Scientist: The target is V-type ATP synthase subunit H from a Latescibacteria bacterium, possibly just one domain of it: MKEAVQRILETEKQVRESIERAHADSQTIVRDAEERSRRVEDEIRQKAVHEAQELLERMKREAEEERARQVEKARGGSVDLVGKKAAEIEAAAERVTNLILGVEATQGELFDGGASK

The starting design is a 93-residue minibinder: GEEEEEEEEEEEEEEKEKKIEKLEKEIAKETKDVYDDLFSEEDSGNPDDQEALAKAIMIKAGKKYMKRNPGNPKKVKAVLEFLEDVNKKVMNG

In silico complex, binder last:
């Protein structure tokens, strides 16, 4: 009789400890998965920043190379219209930027990358 | 079910594409008006000058947009690609 009761109590303890361990393991698995998800999101974000910067720099480089070829072809006569019209170009760029921002303010998520929303 | 969700997402994407297309036309018109003003002042018919001005405008617009939207680089990249496409349409139209 005493041994049967002790066996029951030990079994209940083992079951309780197993459930507690499983719960703790589950919490660890969820936490680790959330951390990995954040790291993946950060990596994707950092890659997107890098790609945007590279695209802008490529566009600048190509424009500078083309302008240099035009100046060379003109043989010392400056046809640097981009430099001469810098204020007009700046004003036009401001208007284009404001058009995009204005549409986004009234219509929302037009440029969300299309991939992850 | 699943076909209904896919159809709703397709319809939403079509509406976004139509809004983007409308924005492209508006920017192309504004950019073309600026081109005409600049070229009228300089009496330029040189396609290389038109391309250089268009590229300069779109690059500066992209830079301004990036500075004003540092928190969403995927959106910034999409806008930069959009501006590059608009430039091609302005040059062709």
């Amino acid at each position: 009789m005493k041994e049967a009761v002790q066996r029951i109590l030990e079994t209940e303890k083992q079951v309780r400890e197993s459930i507690e361990r499983a719960h703790a393991d589950s919490q660890t698995i969820v936490r680790d998965a959330e951390e990995r998800s954040r790291r993946v999101e950060d990596e994707i974000r950092q890659k997107a920043v890098h790609e945007a910067q590279e695209l802008l720099e490529r566009m600048k480089r190509e424009a500078e190379e083309e302008r240099a070829r035009q100046v060379e072809k003109a043989r010392g006569g400056s046809v640097d219209l981009v430099g001469k019209k810098a204020a007009e170009i700046e004003a036009a760029a401001e208007r284009v930027t404001n058009l995009i921002l204005g549409v986004e303010a009234t219509q929302g998520e037009l440029f969300d990358g299309g991939a992850s929303k | 079910g699943e076909e209904e969700e896919e159809e709703e997402e397709e319809e939403e994407e079509e509406e976004k594409e139509k809004k983007i297309e409308k924005l492209e036309k508006e920017i192309a018109k504004e950019t073309k008006d600026v081109y005409d003003d600049l070229f009228s002042e300089e009496d330029s018919g040189n396609p290389d000058d038109q391309e250089a001005l268009a590229k300069a405008i779109m690059i500066k617009a992209g830079k301004k947009y990036m500075k004003r939207n540092p928190g969403n680089p995927k959106k910034v990249k999409a806008v930069l690609e959009f501006l590059e496409d608009v430039n091609k349409k302005v040059m062709n139209g």

Where does it sit?

Colleague: Its three helices meet two helical stretches of the target, roughly Ile44 to Lys73 and Leu81 to Gln107, and the following loop, which carries Leu110 and Phe111. The surface mixes hydrophobic patches with charged side chains. These structures are computed rather than measured, and every effect on binding is a judgment drawn from how a structure prediction model rates the interface.

Scientist: What happens with phenylalanine in place of the binder's Glu30 and serine in place of its Ala78?

Colleague: The pair is predicted to boost binding. In helix 1, Glu30 only grazes the target's Leu99, whereas phenylalanine rests against the target's Ala92, Arg95 and Val96. In helix 3, serine meets the target's Phe111 just as alanine does. A ring covering nonpolar surface is the likelier cause, but neither mutation is tested alone. This mutant becomes the parent, the design that further mutations build on.

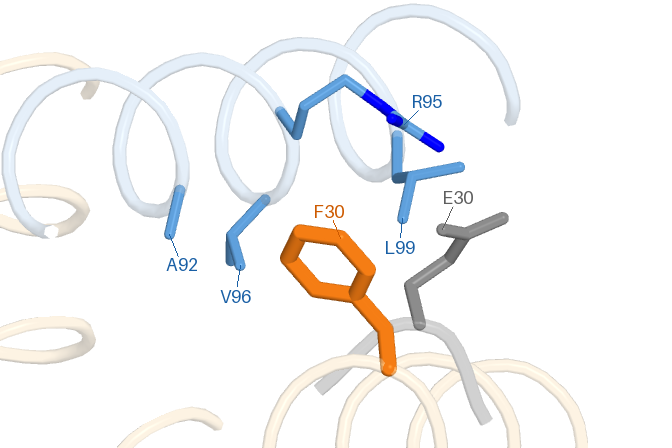
Phenylalanine in place of Glu30 near the target's Ala92, Arg95, Val96 and Leu99, with the old side chain gray, the new one orange and target residues blue. Throughout, dashed lines are the polar contacts of just the one model drawn; the description keeps to bonds found in a majority of the models.

Scientist: How about glycine in place of the binder's Glu4, with alanine in place of its Gly45?

Colleague: Predicted affinity stays about level. Position 4 in helix 1 and position 45 in a loop have no lasting contact with the target before or after. The binder's Lys75 loses a salt bridge to the target's Glu109, at no evident cost. The parent stays.

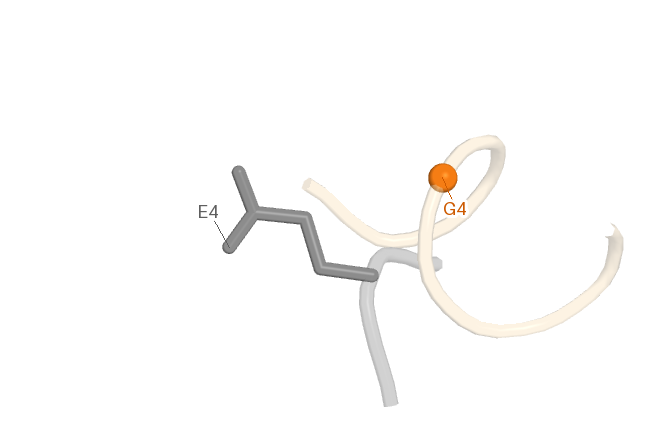
Glycine in place of Glu4, with no target residue near enough to draw.

Scientist: And in binder helix 3, alanine in place of Pro73 with isoleucine in place of Lys75?

Colleague: That is a poorer predicted binder, so both are dropped. Alanine keeps proline's contacts with the target's Ala48 and Val49. Isoleucine still meets the target's Phe111 and reaches Asp112, but cannot pair with Glu109. The binder's Met66 and Leu80 also lose the target's Leu56. Since the Glu109 bridge can vanish harmlessly, that looser packing may matter more, though I can't assign it to either mutation.

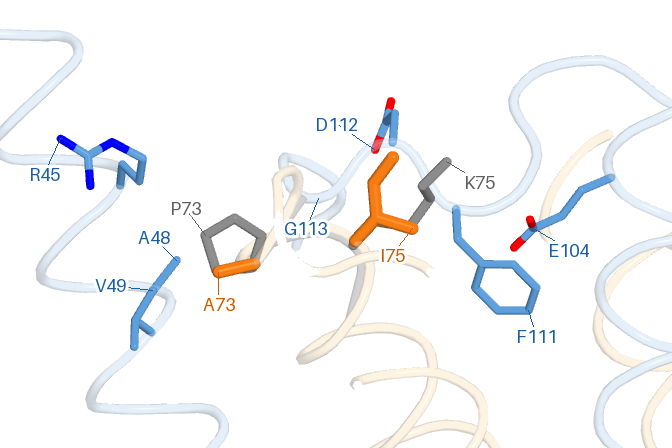
Alanine in place of Pro73 and isoleucine in place of Lys75, with target residues including Ala48, Val49, Phe111 and Asp112.

Scientist: What does arginine in place of the binder's Lys77 do?

Colleague: It has little effect on predicted binding and isn't kept. This helix 3 lysine lies against the target's Glu51 and Ala52, forming a salt bridge with the glutamate. Arginine preserves the charge but only brushes them, which suggests the bridge contributes little.

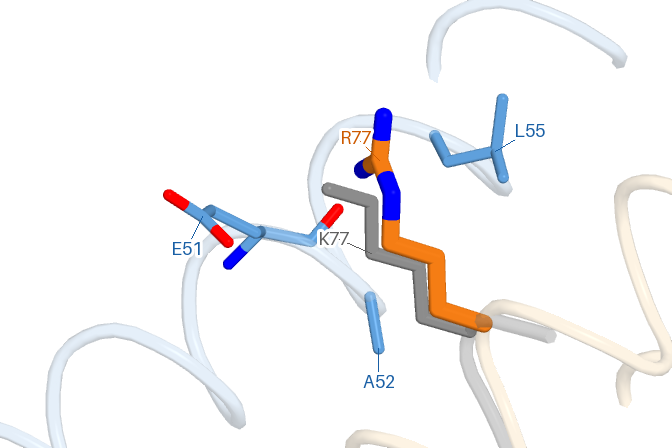
Arginine in place of Lys77 beside the target's Glu51, Ala52 and Leu55.

Scientist: Suppose the binder has leucine in place of Phe39 and histidine in place of Asp48.

Colleague: It ranks about the same, so the parent stands. In helix 1, leucine gives up phenylalanine's contact with the target's Leu81. In helix 2, histidine removes a negative charge near the target's Glu66 and hydrogen-bonds to its Gln70. The binder's Glu41 also pairs with the target's Lys85. Gains and losses may cancel, or all may be minor.

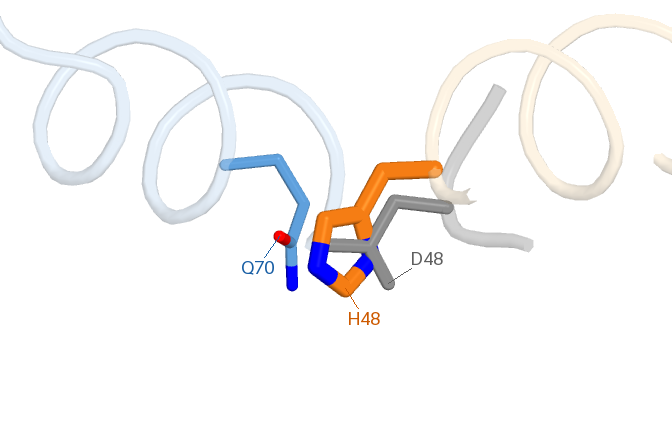
Histidine in place of Asp48 beside the target's Gln70.

Scientist: What about histidine in place of the binder's Lys16, plus serine in place of its Ala56?

Colleague: Predicted affinity hardly moves, and neither is kept. Histidine in helix 1 loses lysine's contact with the target's Leu110 and its salt bridge to Asp112. The more polar serine in helix 2 only skims the target's Val82 and Ile89, where alanine nestles. The contacts don't explain why these losses are tolerated.

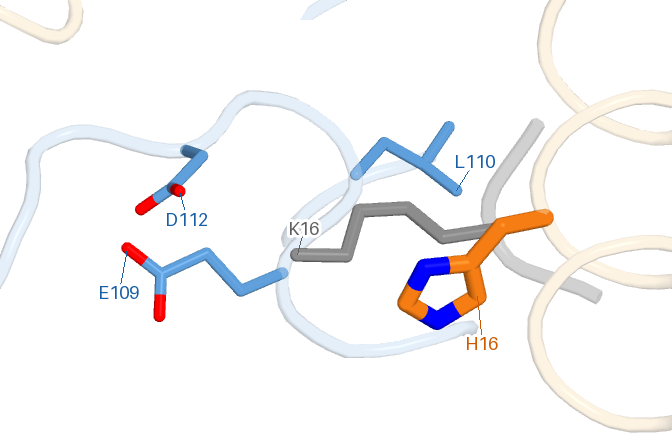
Histidine in place of Lys16 near the target's Glu109, Leu110 and Asp112.

Scientist: Then lysine in place of the binder's Ile20?

Colleague: The mutant ranks level with the parent, which stays. Both side chains reach from helix 1 to the target's Leu110 and Phe111. Lysine's hydrocarbon stem can probably supply that contact while its charged tip stays in water.

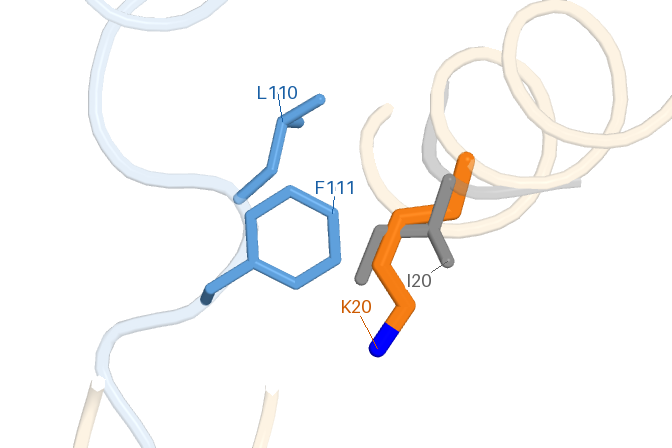
Lysine in place of Ile20 beside the target's Leu110 and Phe111.

Scientist: How does valine in place of the binder's Ile59 fare?

Colleague: It is predicted to strengthen binding. Valine is one carbon smaller and meets the same target residues, Met59 and Lys60. The gains appear earlier along helix 2: the binder's Asp48 forms a salt bridge with the target's Lys73, its Asp49 hydrogen-bonds to the target's Gln70, and its Ala52 settles against the target's Glu66. My inference is that less bulk lets the helix seat better. This mutant is the new parent.

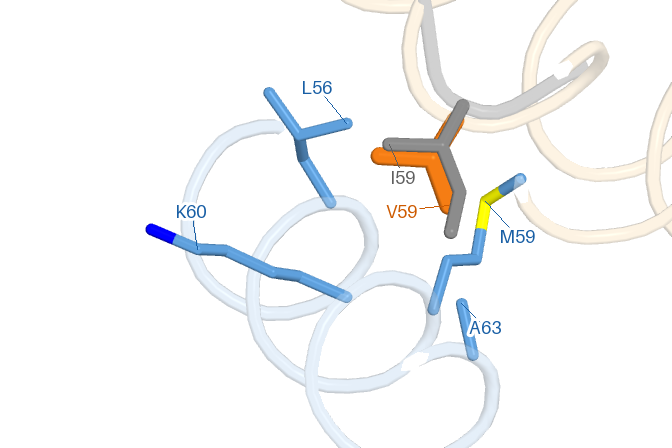
Valine in place of Ile59 among the target's Leu56, Met59, Lys60 and Ala63.

Scientist: In the same binder helix, what about tyrosine in place of Lys55?

Colleague: Predicted affinity falls, so lysine stays. It lies against the target's Ala63 and Glu66, though close to the like-charged Arg69. Tyrosine keeps both contacts, removes that repulsion and adds the target's Glu62. The contacts alone don't account for the drop; perhaps a flexible positive side chain suits those glutamates better than a neutral ring.

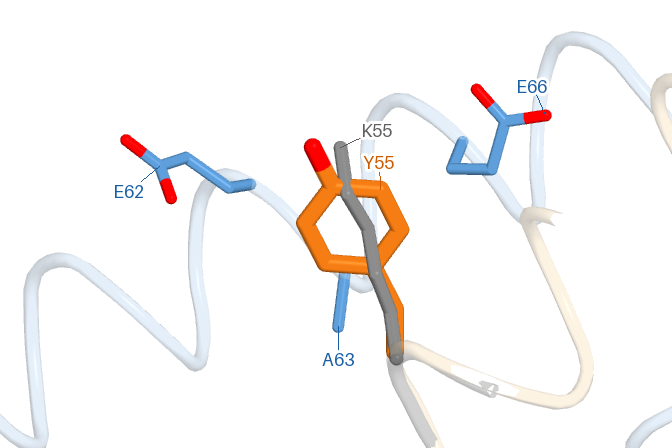
Tyrosine in place of Lys55 near the target's Glu62, Ala63 and Glu66.

Scientist: And methionine in place of the binder's Val34, with asparagine in place of its Ala52?

Colleague: Together they are predicted to weaken binding and are discarded. Methionine in helix 1 keeps valine's contact with the target's Ala92 and adds Glu88. Asparagine in helix 2 retains the target's Glu66 but loses Gln70, and the binder's Ile27 slips off the target's Ile100. Either mutation could be responsible.

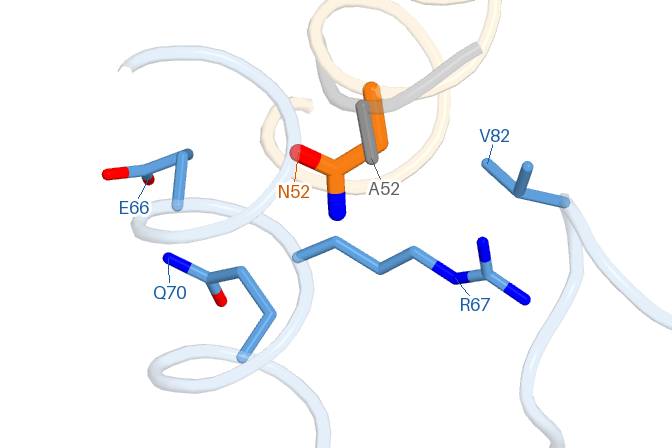
Asparagine in place of Ala52 near the target's Glu66, Arg67, Gln70 and Val82.

Scientist: What if the only mutation is isoleucine in place of the binder's Ala52?

Colleague: That ranks lower too, and alanine stays. Alanine touches both Glu66 and Gln70 of the target, while isoleucine keeps only Gln70, and the binder's Lys55 loses Glu66 as well. With a polar and a nonpolar replacement both appearing in poorer mutants, I suspect the problem is size where the helices approach closely.

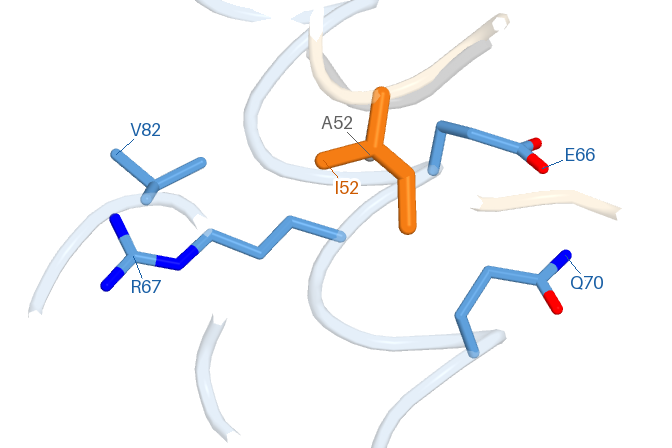
Isoleucine in place of Ala52 near the target's Glu66, Arg67, Gln70 and Val82.

Scientist: Further along binder helix 2, what about isoleucine in place of Ala61 and alanine in place of Lys64?

Colleague: The pair is predicted to diminish binding and isn't adopted. Isoleucine still meets the target's Ala93 and Val96, but the backbone hydrogen bond to Thr97 disappears. Shortening Lys64 removes its salt bridges to the target's Glu90 and Glu94, leaving only contact with Thr97. Helix 1 contacts also shuffle. Crowding and lost charge pairing are both plausible, and this mutant can't separate them.

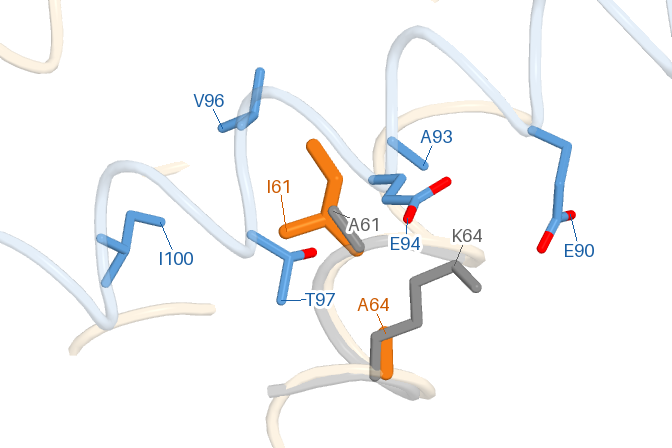
Isoleucine in place of Ala61 and alanine in place of Lys64, with target residues including Glu90, Ala93, Glu94, Val96 and Thr97.

Scientist: What comes of valine in place of the binder's Leu80?

Colleague: Predicted affinity falls sharply, so leucine stays. From helix 3 it spans the target's Ala52, Leu55, Leu56 and Met59. The shorter valine no longer reaches Met59, and farther away the binder's Asp49 loses the target's Gln70 and Leu81. Leucine's length seems necessary to fill this hydrophobic patch, and valine is also less suited to a helix.

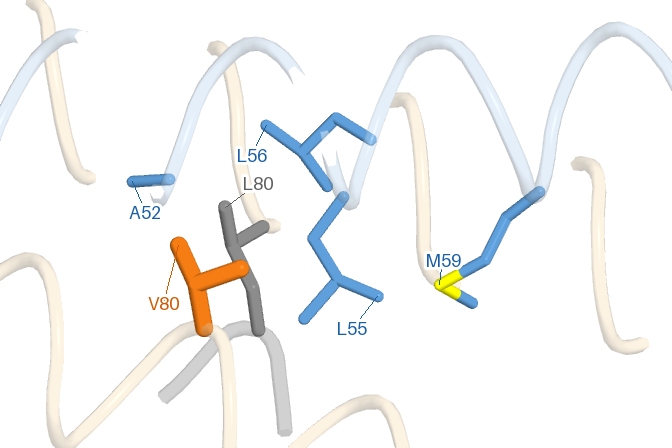
Valine in place of Leu80 against the target's Ala52, Leu55, Leu56 and Met59.

Scientist: And aspartate in place of the binder's Leu38?

Colleague: Predicted binding is essentially unchanged, as is the parent. This helix 1 leucine touches the target's Glu88, while aspartate makes no steady contact. The binder's Leu23 and Leu53 pick up the target's Leu99 and Leu81, respectively, so the loss may be small or compensated.

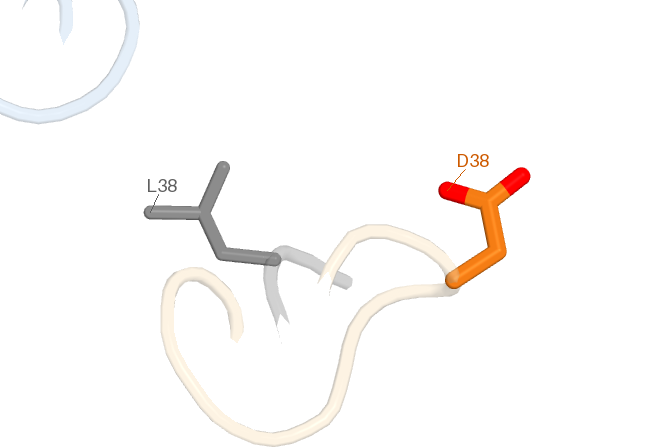
Aspartate in place of Leu38, with the old binder laid onto the new pose and no target residue near enough to draw.

Scientist: How about tyrosine in place of the binder's Lys19?

Colleague: It neither rises nor falls appreciably in rank, so lysine remains. Tyrosine keeps this helix 1 position's contact with the target's Leu110 and adds Gln107, while the binder's Leu80 loses the target's Ala52. Extra surface at this edge apparently buys little.

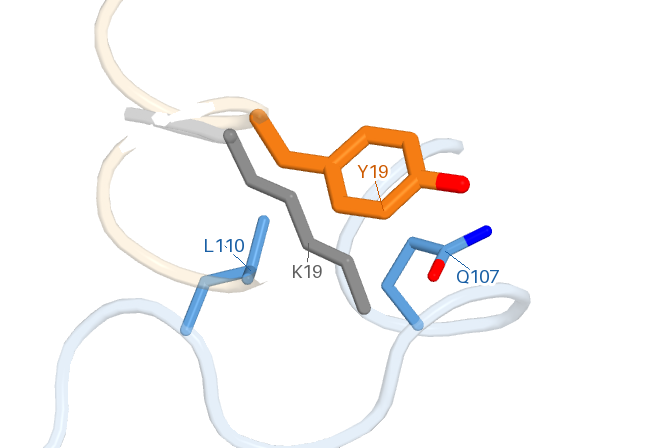
Tyrosine in place of Lys19 beside the target's Gln107 and Leu110.

Scientist: What about asparagine in place of the binder's Tyr65?

Colleague: That is a far poorer predicted binder, and tyrosine stays. From helix 2, its ring covers the target's Ile100 and Leu101, and it reaches Glu104 with a hydrogen bond. Asparagine is polar too, but so short that it hardly touches Leu101. Tyrosine probably suits this spot by offering nonpolar surface and a polar tip together, though their shares aren't separated.

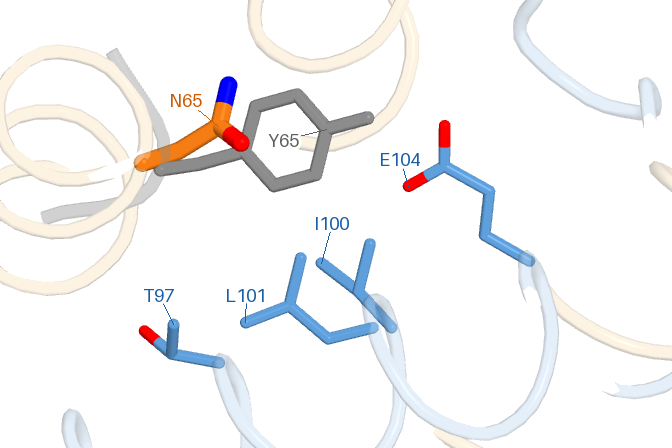
Asparagine in place of Tyr65 near the target's Thr97, Ile100, Leu101 and Glu104.

Scientist: And methionine in place of the binder's Leu38?

Colleague: Predicted affinity holds steady, so it isn't carried forward. Methionine keeps the target's Glu88 and adds Lys85. Since aspartate loses contact here with the same result, this position seems to matter little.

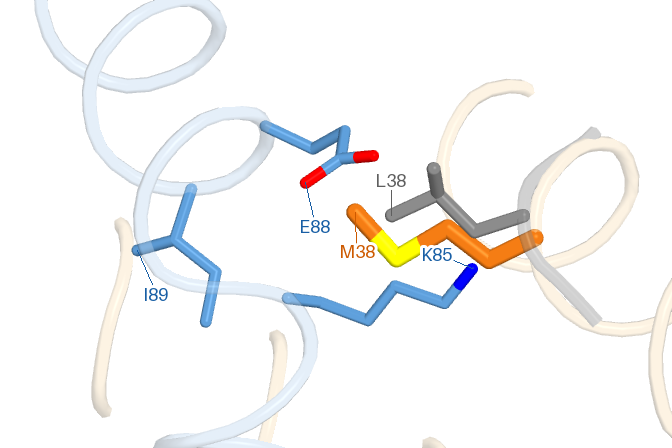
Methionine in place of Leu38 near the target's Lys85, Glu88 and Ile89.

Scientist: In binder helix 2, what happens with histidine in place of Ala52 and tryptophan in place of Ile57?

Colleague: The mutant ranks far lower and is set aside. It can't be placed on the target with confidence, so its contacts are unknown. In the parent, Ala52 sits against the target's Glu66 and Gln70, and Ile57 against its Ile89, Ala92 and Ala93. Bulky rings may not fit there, which agrees with the other mutants at 52, but tryptophan is never tested alone.

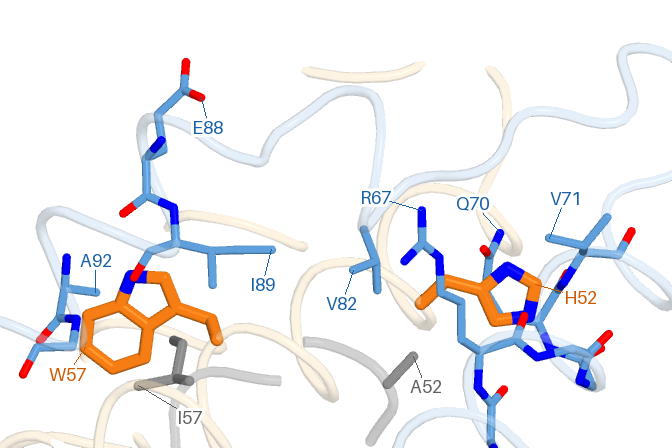
Histidine in place of Ala52 and tryptophan in place of Ile57, laid onto the parent's pose, with target residues including Glu66, Gln70, Ile89, Ala92 and Ala93.

Scientist: What does leucine in place of the binder's Ile20 do?

Colleague: It is a comparable predicted binder, and the parent stays. Leucine meets the target's Leu110 and Phe111, as isoleucine and lysine do, so some hydrocarbon surface appears sufficient, whatever its shape.

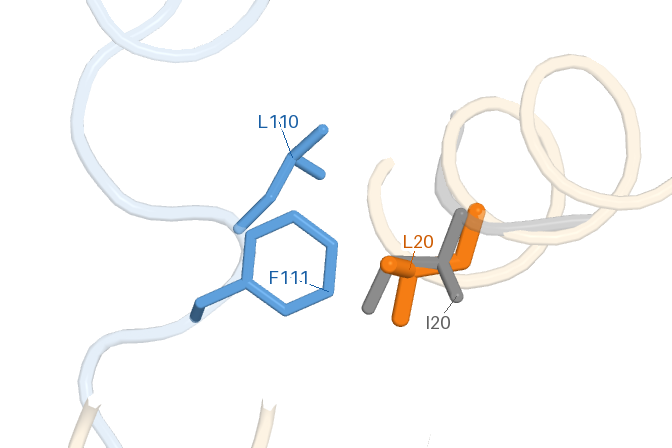
Leucine in place of Ile20 beside the target's Leu110 and Phe111.

Scientist: Which design comes out best overall?

Colleague: The one with phenylalanine in place of Glu30, serine in place of Ala78 and valine in place of Ile59. It ranks far above the start, with a confidently predicted interface: GEEEEEEEEEEEEEEKEKKIEKLEKEIAKFTKDVYDDLFSEEDSGNPDDQEALAKAIMVKAGKKYMKRNPGNPKKVKSVLEFLEDVNKKVMNG

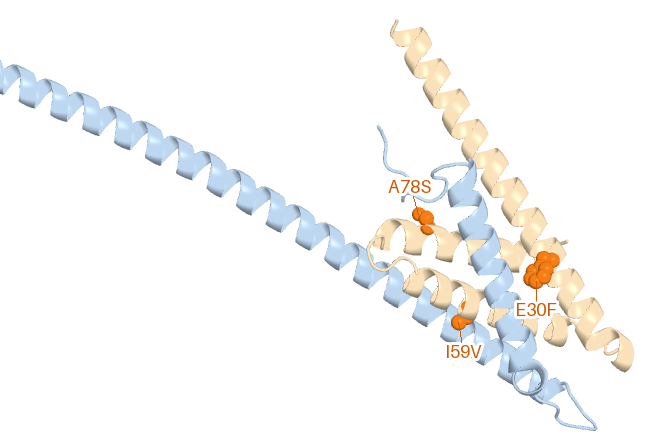
The final complex, with the target pale blue, the binder pale orange and the side chains that differ from the start as orange spheres.

Scientist: So what does this target want from a binder?

Colleague: The predictions favor well-fitted cover for its hydrophobic patches. The clearest anchors are the binder's Leu80, long enough to reach the target's Met59, and its Tyr65, spanning the target's Ile100, Leu101 and Glu104. Shortening either is predicted to be very costly. A phenylalanine at binder position 30, over the target's Ala92 and Val96, also looks favorable, although it arrives with Ser78.

Along binder helix 2, the predictions favor modest size and suitable charge: alanine at 52, valine over isoleucine at 59, and lysine over tyrosine at 55. On the weaker evidence of paired mutations, they favor keeping the binder's Ile57, Ala61, Pro73 and Lys75, and its Lys64 facing the target's Glu90 and Glu94. Binder positions 19, 20, 38 and 77 tolerate the replacements tried. Avoid shrinking the anchors, crowding helix 2, or assuming that an added contact means stronger predicted binding.